# Tuning a minibinder against a Cohnella transcriptional repressor

The binder covers a mostly helical surface near the N-terminus of a transcriptional repressor from Cohnella, where nonpolar side chains lie among acidic and basic ones. The binder itself has 64 residues in three helices. Every structure and binding effect described here is inferred by computation, and none has been observed experimentally.

Target sequence: MRENWSVEEIVGRFKDRGMRMTPQRMEVLRLLTEMSHPTAEQLFEKVHARFPFVSQATIYNTLRALKEIGVVAELAGGGQRVLHYEMASGERCHFTCRSCGQIRDVETDEPPIAKDLPKLHGSYRIEDYRLELFGVCPECAEGT

Starting binder: QSLLERLRFMQQLMIVAYVVYLEMKEEELDEKEGVTEEEFKAWMKEMEAEYQQMLKEEAEREAQ

Folding the sequences together gives this model.
């Protein structure tokens, strides 16, 4: 699990795959640091505002490439059918409110489940994990 | 702190963008992947302006 990515490291991984870092790809990365768990459509709308000739396919291909090199993570919201994205970082706990649909980073006092991973039967090689919580956020609970 | 992390990332991004821009000029690949040299320069200018605005906002926050 990586805590933070340097831009130089991301560019290096792109070059290793024969991909050039471009302004539209840099804009996607910038937006991922500013927006709270955006969808591909939300990213496209913002990038398109700066680069009117950029297609939706370019956004999806950029996100796919970033995911393949491990820089970006895909999040599936609880009751939502649309994928959300974030810069991949260390041990994070996400909370999805079933009432409003918001996805949040929540902080815990200790690593979420580092020592309590279930024992698996078989020869599985675990390469990563992610903790997702579902429920009712504080704002929605007060509004009920 | 989140603003400081964004400032650091933006500074890195501008440095890398300048390097990529120079590589594009040397290779004469100004229209590769649908981005012109002019669009690249405009984007870098806008990023510099946003970075300076973020520094101003951070300085104002610290003064309060």
């Amino acid at each position: 699990m990586r805590e933070n990515w340097s831009v130089e490291e991301i560019v290096g991984r792109f070059k290793d795959r024969g991909m050039r870092m471009t302004p539209q790809r840099m804009e996607v990365l910038r937006l991922l640091t500013e927006m709270s768990h955006p969808t591909a459509e939300q990213l496209f709308e913002k990038v398109h505002a700066r680069f009117p000739f950029v297609s939706q396919a370019t956004i999806y291909n950029t996100l796919r490439a970033l995911k393949e090199i491990g820089v970006v993570a895909e999040l599936a919201g609880g009751g939502q059918r649309v994928l959300h994205y974030e810069m991949a970082s260390g041990e994070r706990c996400h909370f999805t409110c079933r009432s409003c649909g918001q996805i949040r980073d929540v902080e815990t006092d200790e690593p979420p489940i580092a020592k309590d991973l279930p024992k698996l039967h078989g020869s599985y090689r675990i390469e990563d994990y992610r903790l997702e919580l579902f429920g009712v956020c504080p704002e929605c609970a007060e509004g009920t | 702190q989140s603003l400081l992390e964004r400032l650091r990332f933006m500074q890195q991004l501008m440095i890398v963008a300048y390097v990529v821009y120079l590589e594009m000029k040397e290779e004469e690949l100004d229209e590769k992947e649908g981005v012109t040299e002019e669009e690249f320069k405009a984007w870098m200018k806008e990023m510099e302006a946003e970075y300076q605005q973020m520094l101003k906002e951070e300085a104002e926050r610290e003064a309060q």

At the start, binder helix 1 lies across target V7, M26, L29 and T33. Helix 2 reaches target T22, and helix 3 covers target P23, R30, R50 and F51. All changes are to the binder, and each mutant is built on and compared with the running best, initially the starting design.

## Mutant 1: F9Y, E27W, E39L, E46Q

Binder F9 rests on target V7, L29 and T33, and E39 on target F51. Binder E27 and E46 form salt bridges with target R20 and R50, respectively. The mutant is predicted to diminish binding sharply, and no reliable bound structure emerges. Losing two ion pairs or placing a hydroxyl in a nonpolar patch could each be costly, but the four changes cannot be separated.

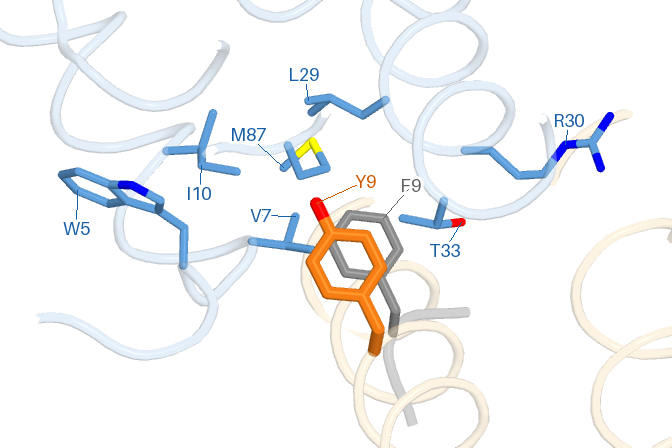
F9Y near target V7, L29 and T33, with the old side chain gray, the new one orange and target residues blue. In every panel, a dashed line is a polar contact in that particular model; some don't hold up in repeat predictions, and the text doesn't count them.

## Mutant 2: R6Q, K32D, E33D, W43Y

Binder R6 leans on target E34, while K32 has no stable partner. Binder E33 touches target T22 and makes a backbone hydrogen bond to Q24. Binder W43 covers target M26, R50 and F51 and hydrogen-bonds to target E27.

This combination underperforms in silico. Y43 keeps the hydrogen bond but loses target M26, Q6 only grazes target T33, and D33 shifts to target Q24 and T58. Reduced packing and the lost positive charge beside target E34 may both contribute.

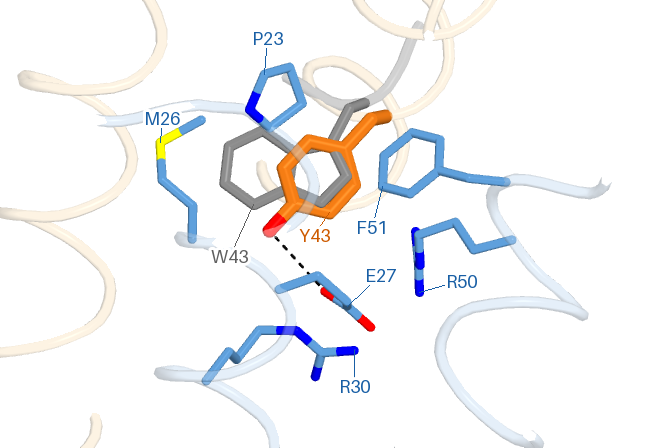
W43Y among target M26, E27, R50 and F51.

## Mutant 3: E46S

Binder E46 is paired with target R50. With serine there, the prediction is essentially unchanged, and the mutant is not kept. S46 hydrogen-bonds to the same arginine, which suggests that a small polar group can stand in for the charge.

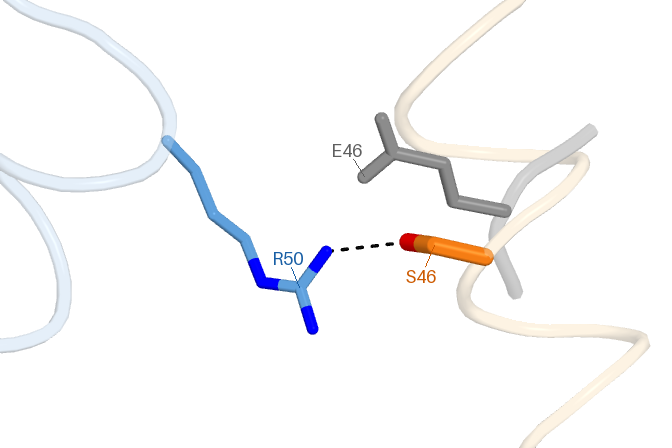
E46S beside target R50.

## Mutant 4: R6L, F9M, E23L, L29I

Binder R6 touches target E34, F9 covers target V7, L29 and T33, and binder E23 and L29 just brush target R20. The mutant comes out far behind in the prediction. Its placement is too uncertain for contacts to explain why, although it shares the loss of F9 with mutant 1.

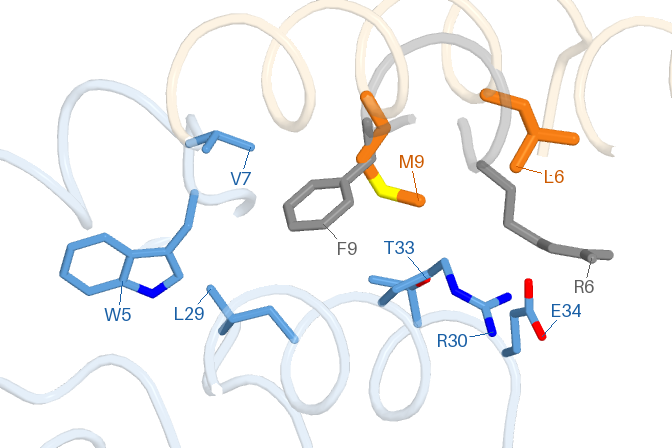
F9M and R6L laid onto the earlier design's pose, near target V7, L29, T33 and E34.

## Mutant 5: K32Q, E39D

Binder K32 makes no lasting contact, and E39 lies against target F51. The pair performs about as well in silico as the running best and is set aside. Q32 picks up target T22 while the shorter D39 nearly loses F51, so a small gain and a small loss may cancel.

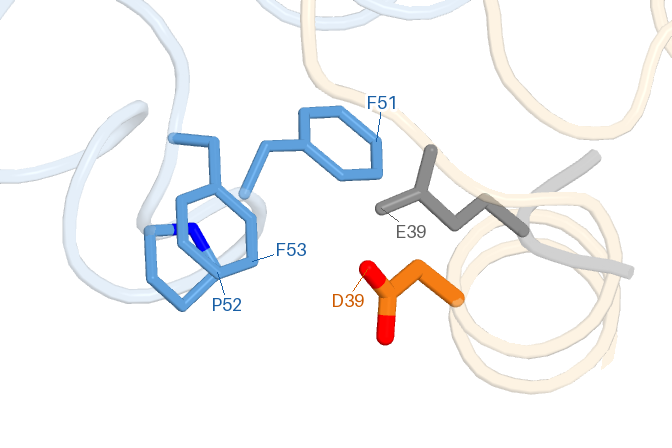
E39D near target F51, P52 and F53.

## Mutant 6: E33H, W43I

Binder E33 sits at target T22 and Q24, and W43 spans target M26, E27, R50 and F51. Together the changes are predicted to diminish binding severely, leaving no trustworthy complex. Isoleucine branches close to the backbone and may fit the tryptophan's site poorly, but the histidine could also be responsible.

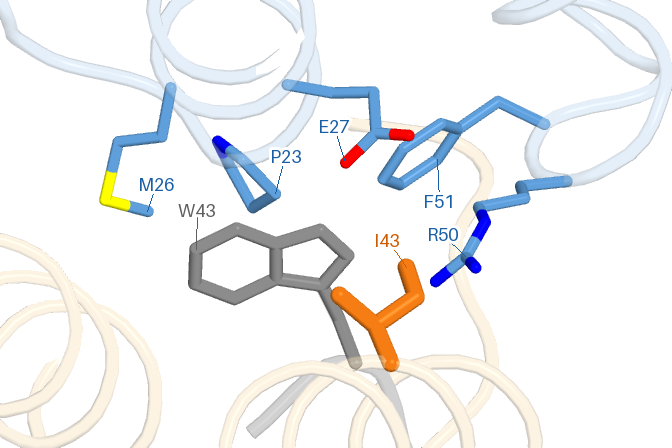
W43I among target P23, M26, E27, R50 and F51.

## Mutant 7: E50L

Binder E50, in helix 3, forms a salt bridge with target R30 and lies close to target E34. Leucine outperforms it in silico by a wide margin, and this mutant becomes the running best.

L50 makes only faint contact with target R30. Elsewhere, binder V16 gains target M26, V20 gains target T22, and E23 pairs with target K15. The likely reading is that repulsion from target E34 cost more than the salt bridge supplied, and removing it lets the binder settle more closely.

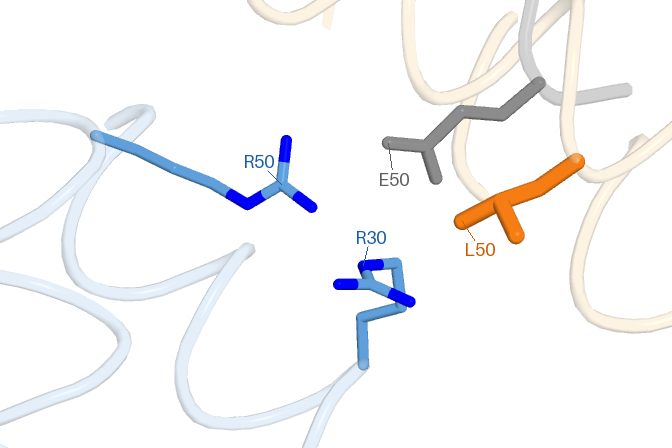
E50L with target R30 and R50.

## Mutant 8: E23K

Binder E23, in helix 1, now forms a salt bridge with target K15. Reversing its charge is predicted to diminish binding greatly. K23 finds no stable partner, binder V16 loses target M26, and V20 loses target M21 and T22. Two lysines probably repel here, loosening the neighboring packing.

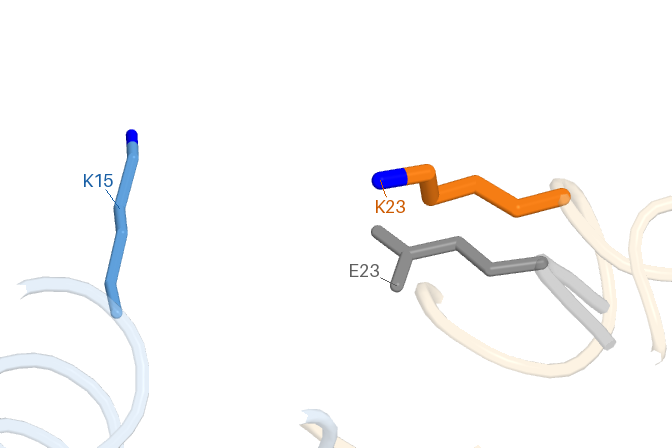
E23K near target K15.

## Mutant 9: Y18K, E39Q

Binder Y18 has no persistent target contact, and E39 rests on target F51. The mutant comes out ahead in the prediction, and both changes are carried forward.

K18 also stays clear of the target, and Q39 retains F51. Binder F9, Q12 and V35 add contacts with target I10, S6 and F53, respectively. A neutral amide may suit the aromatic patch better than a carboxylate, though an indirect effect of K18 is also possible.

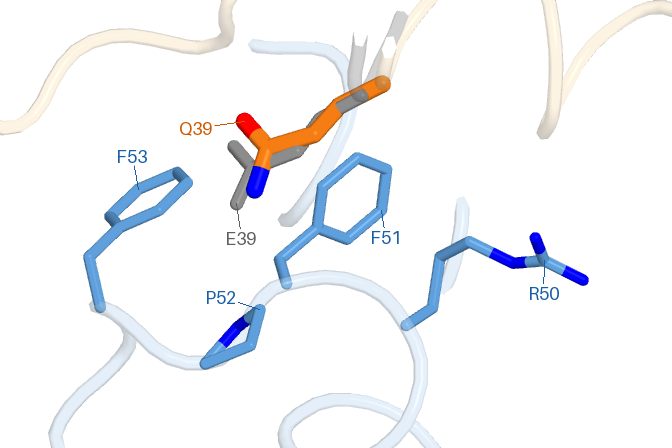
Close-up of E39Q with target R50, F51, P52 and F53.

## Mutant 10: Q12S, W43L, E46S, Q53R

Binder Q12 touches target S6 and hydrogen-bonds to the backbone of V7. Binder W43 covers target P23, M26, E27, R50 and F51, E46 pairs with target R50, and Q53 has no steady partner. This set is predicted to boost binding, and all four changes join the running best.

S12 keeps the backbone bond and adds a hydrogen bond to target E8, while R53 forms a salt bridge with target E34. L43 retains most of the tryptophan's packing but loses target M26 and the hydrogen bond to target E27. S46 hydrogen-bonds to target R50. The new bonds to target acids plausibly help, but no single change can take the credit.

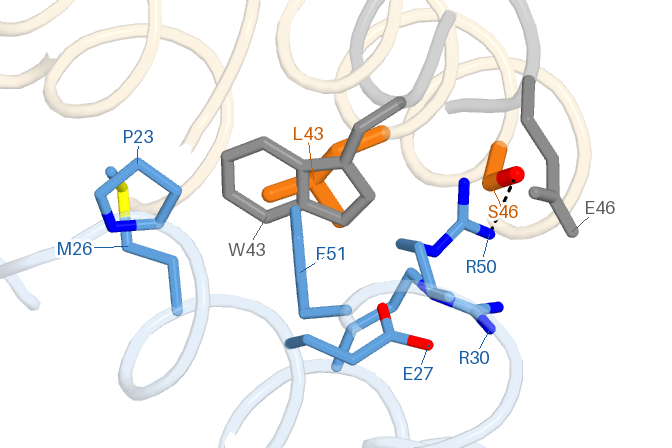
W43L and E46S among target P23, E27, R30, R50 and F51.

## Mutant 11: R8L, M24Y

Neither binder R8 nor M24 touches the target consistently. The mutant comes out level in the prediction and is not adopted. L8 remains unengaged and Y24 reaches target P23, an extra contact that apparently adds little.

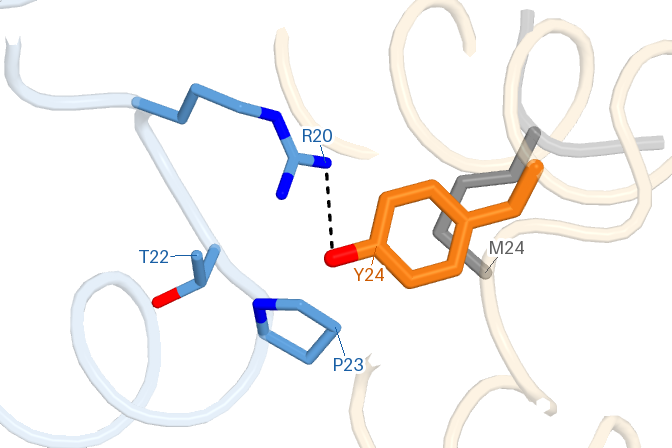
M24Y near target R20, T22 and P23.

## Mutant 12: R8L, F9I, D30Y, L43W

Binder R8 and D30 lack stable partners. F9 lies on target V7, I10, L29 and M87, and L43 on target P23, E27, R50 and F51. In silico, the mutant underperforms.

W43 recovers target M26 and the hydrogen bond to target E27, while L8 and Y30 make no steady contact. I9 touches only target T33, abandoning the patch that phenylalanine filled. That loss is a plausible cause, though it is not tested alone.

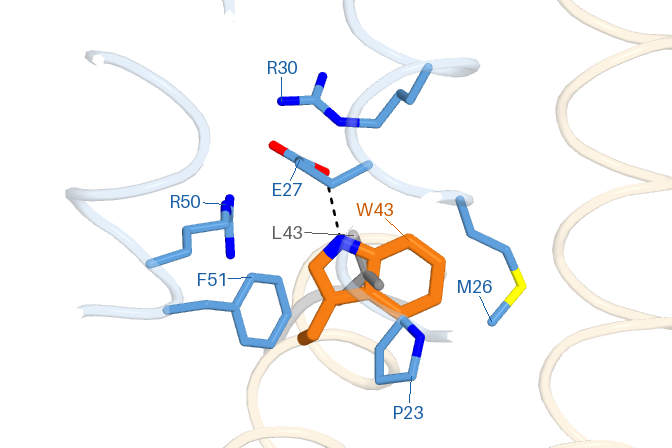
L43W among target M26, E27, R50 and F51.

## Mutant 13: E33Y

In the running best, binder E33 forms a salt bridge with target R20. Tyrosine is predicted to leave binding about the same and is not retained. Y33 lies against target R20 and T22 and makes a backbone hydrogen bond to Q24, so packing seems to make up for the ion pair.

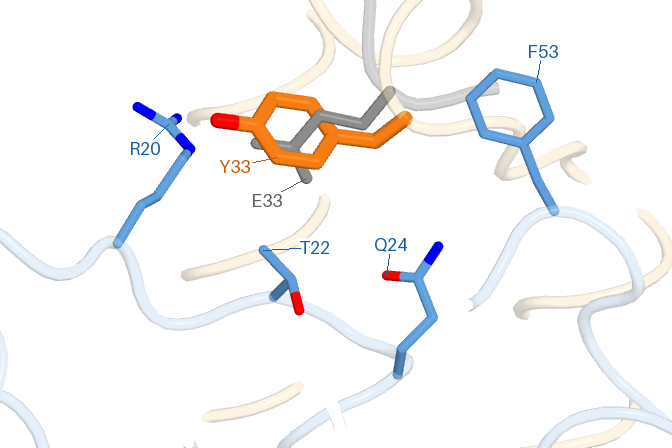
E33Y beside target R20, T22 and Q24.

## Mutant 14: F40K

Binder F40, in helix 3, sits on target P23 and M26. The lysine mutant falls far behind in the prediction, with no dependable binding mode. It probably forces a charge into a nonpolar site while removing the ring that covered it.

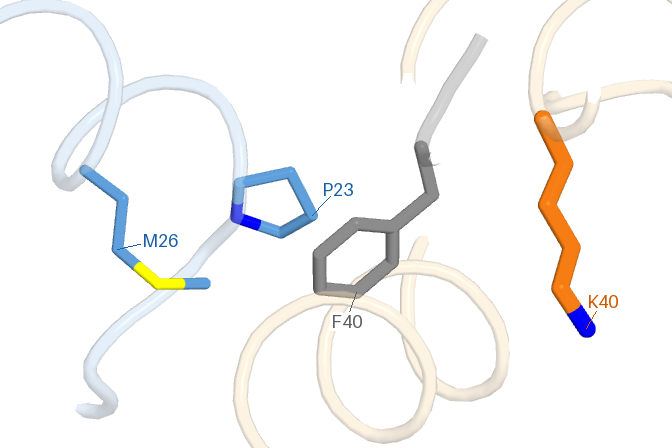
F40K laid onto the earlier design's pose, beside target P23 and M26.

## Mutant 15: E5R, A42L

Binder E5 lies near the similarly charged target E3, and A42 makes a backbone hydrogen bond to target R50. The changes make no clear difference in silico and are dropped. R5 rests on target E3 without forming a salt bridge, and L42 scarcely reaches target R50. Any relief of repulsion may be small, or offset by the lost hydrogen bond.

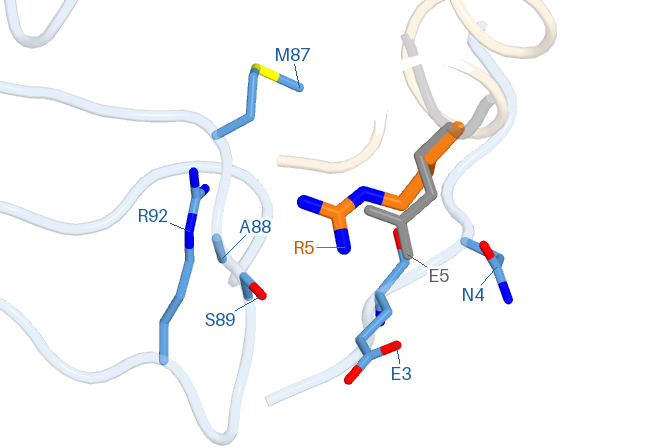
E5R near target E3, N4 and M87.

## Mutant 16: F9R, I15Q

Binder F9 covers target V7, I10, L29 and M87, while I15 only skims target E8. The mutant underperforms heavily in silico.

R9 turns toward target M87, A88 and S89, leaving V7, I10 and L29, and Q15 grazes target V7. Binder L13 loses its contact with target V7, and S12 its hydrogen bond there. Arginine probably cannot replace the ring in this hydrophobic patch, though Q15 may share the blame.

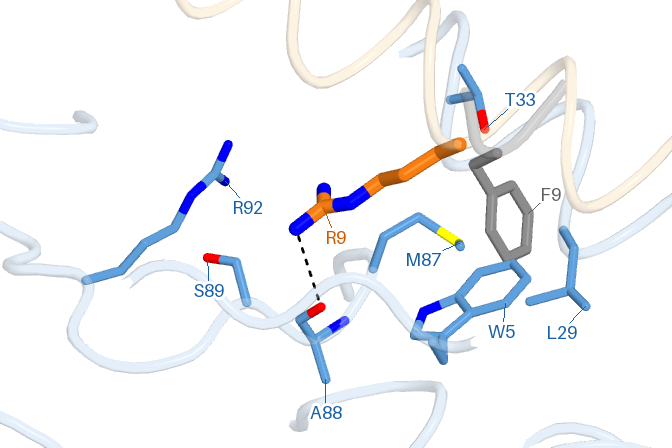
F9R with target L29, M87, A88 and S89.

## Mutant 17: Q1H, M10Q

Binder Q1 touches target M87, and M10 rests on target T33. The pair comes out behind in the prediction. H1 adds a hydrogen bond to the backbone of target M87 and a contact with S89, but Q10 barely reaches target R30 and T33. Lost nonpolar packing at position 10 may outweigh the gain at the terminus.

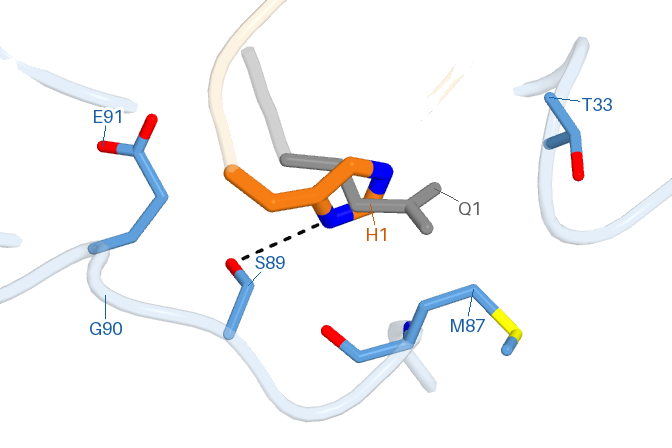
Q1H near target M87 and S89.

## The overall best

Mutant 10 is the best design of the run. It carries Q12S, Y18K, E39Q, W43L, E46S, E50L and Q53R, and it outperforms the start in silico by a large margin, with a confidently predicted interface.

Final binder: QSLLERLRFMQSLMIVAKVVYLEMKEEELDEKEGVTEEQFKALMKSMEALYQRMLKEEAEREAQ

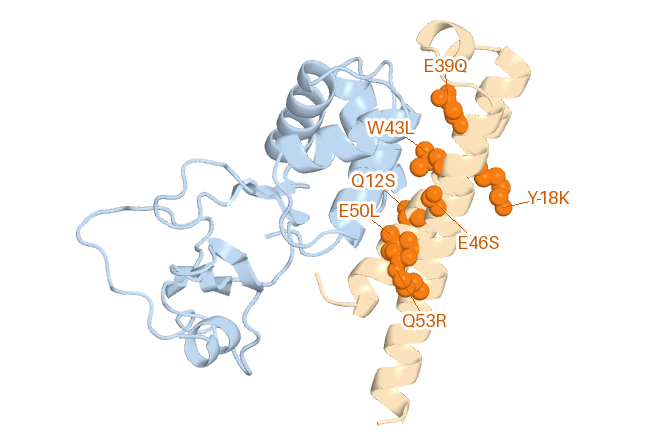
The final complex, with the target pale blue, the binder pale orange and side chains that differ from the start as orange spheres.

## What this target wants

The predictions favor a nonpolar center. Binder F40 covers target P23 and M26, supported by L13, V20 and M47 around M26 and by V35 and L43 at target F51. Binder F9 fills the patch formed by target V7, I10, L29 and M87. Every mutant that replaces it fares worse, although always with other changes present. Position 43 accommodates leucine or tryptophan, and position 10 appears to prefer methionine to glutamine.

Around that center, the predictions favor matching local charge. Near target E34, the best design has a neutral leucine at 50, which gives the clearest single gain, and an arginine at 53. Small or neutral polar side chains suit positions 12, 39 and 46, which meet target E8, F51 and R50, respectively. Position 33 accepts glutamate or tyrosine beside target R20, and position 23 favors glutamate over lysine.

The features to avoid, as modelled, are an acid at 50, a positive charge at 23 near target K15, and charged replacements for the phenylalanines at 9 and 40.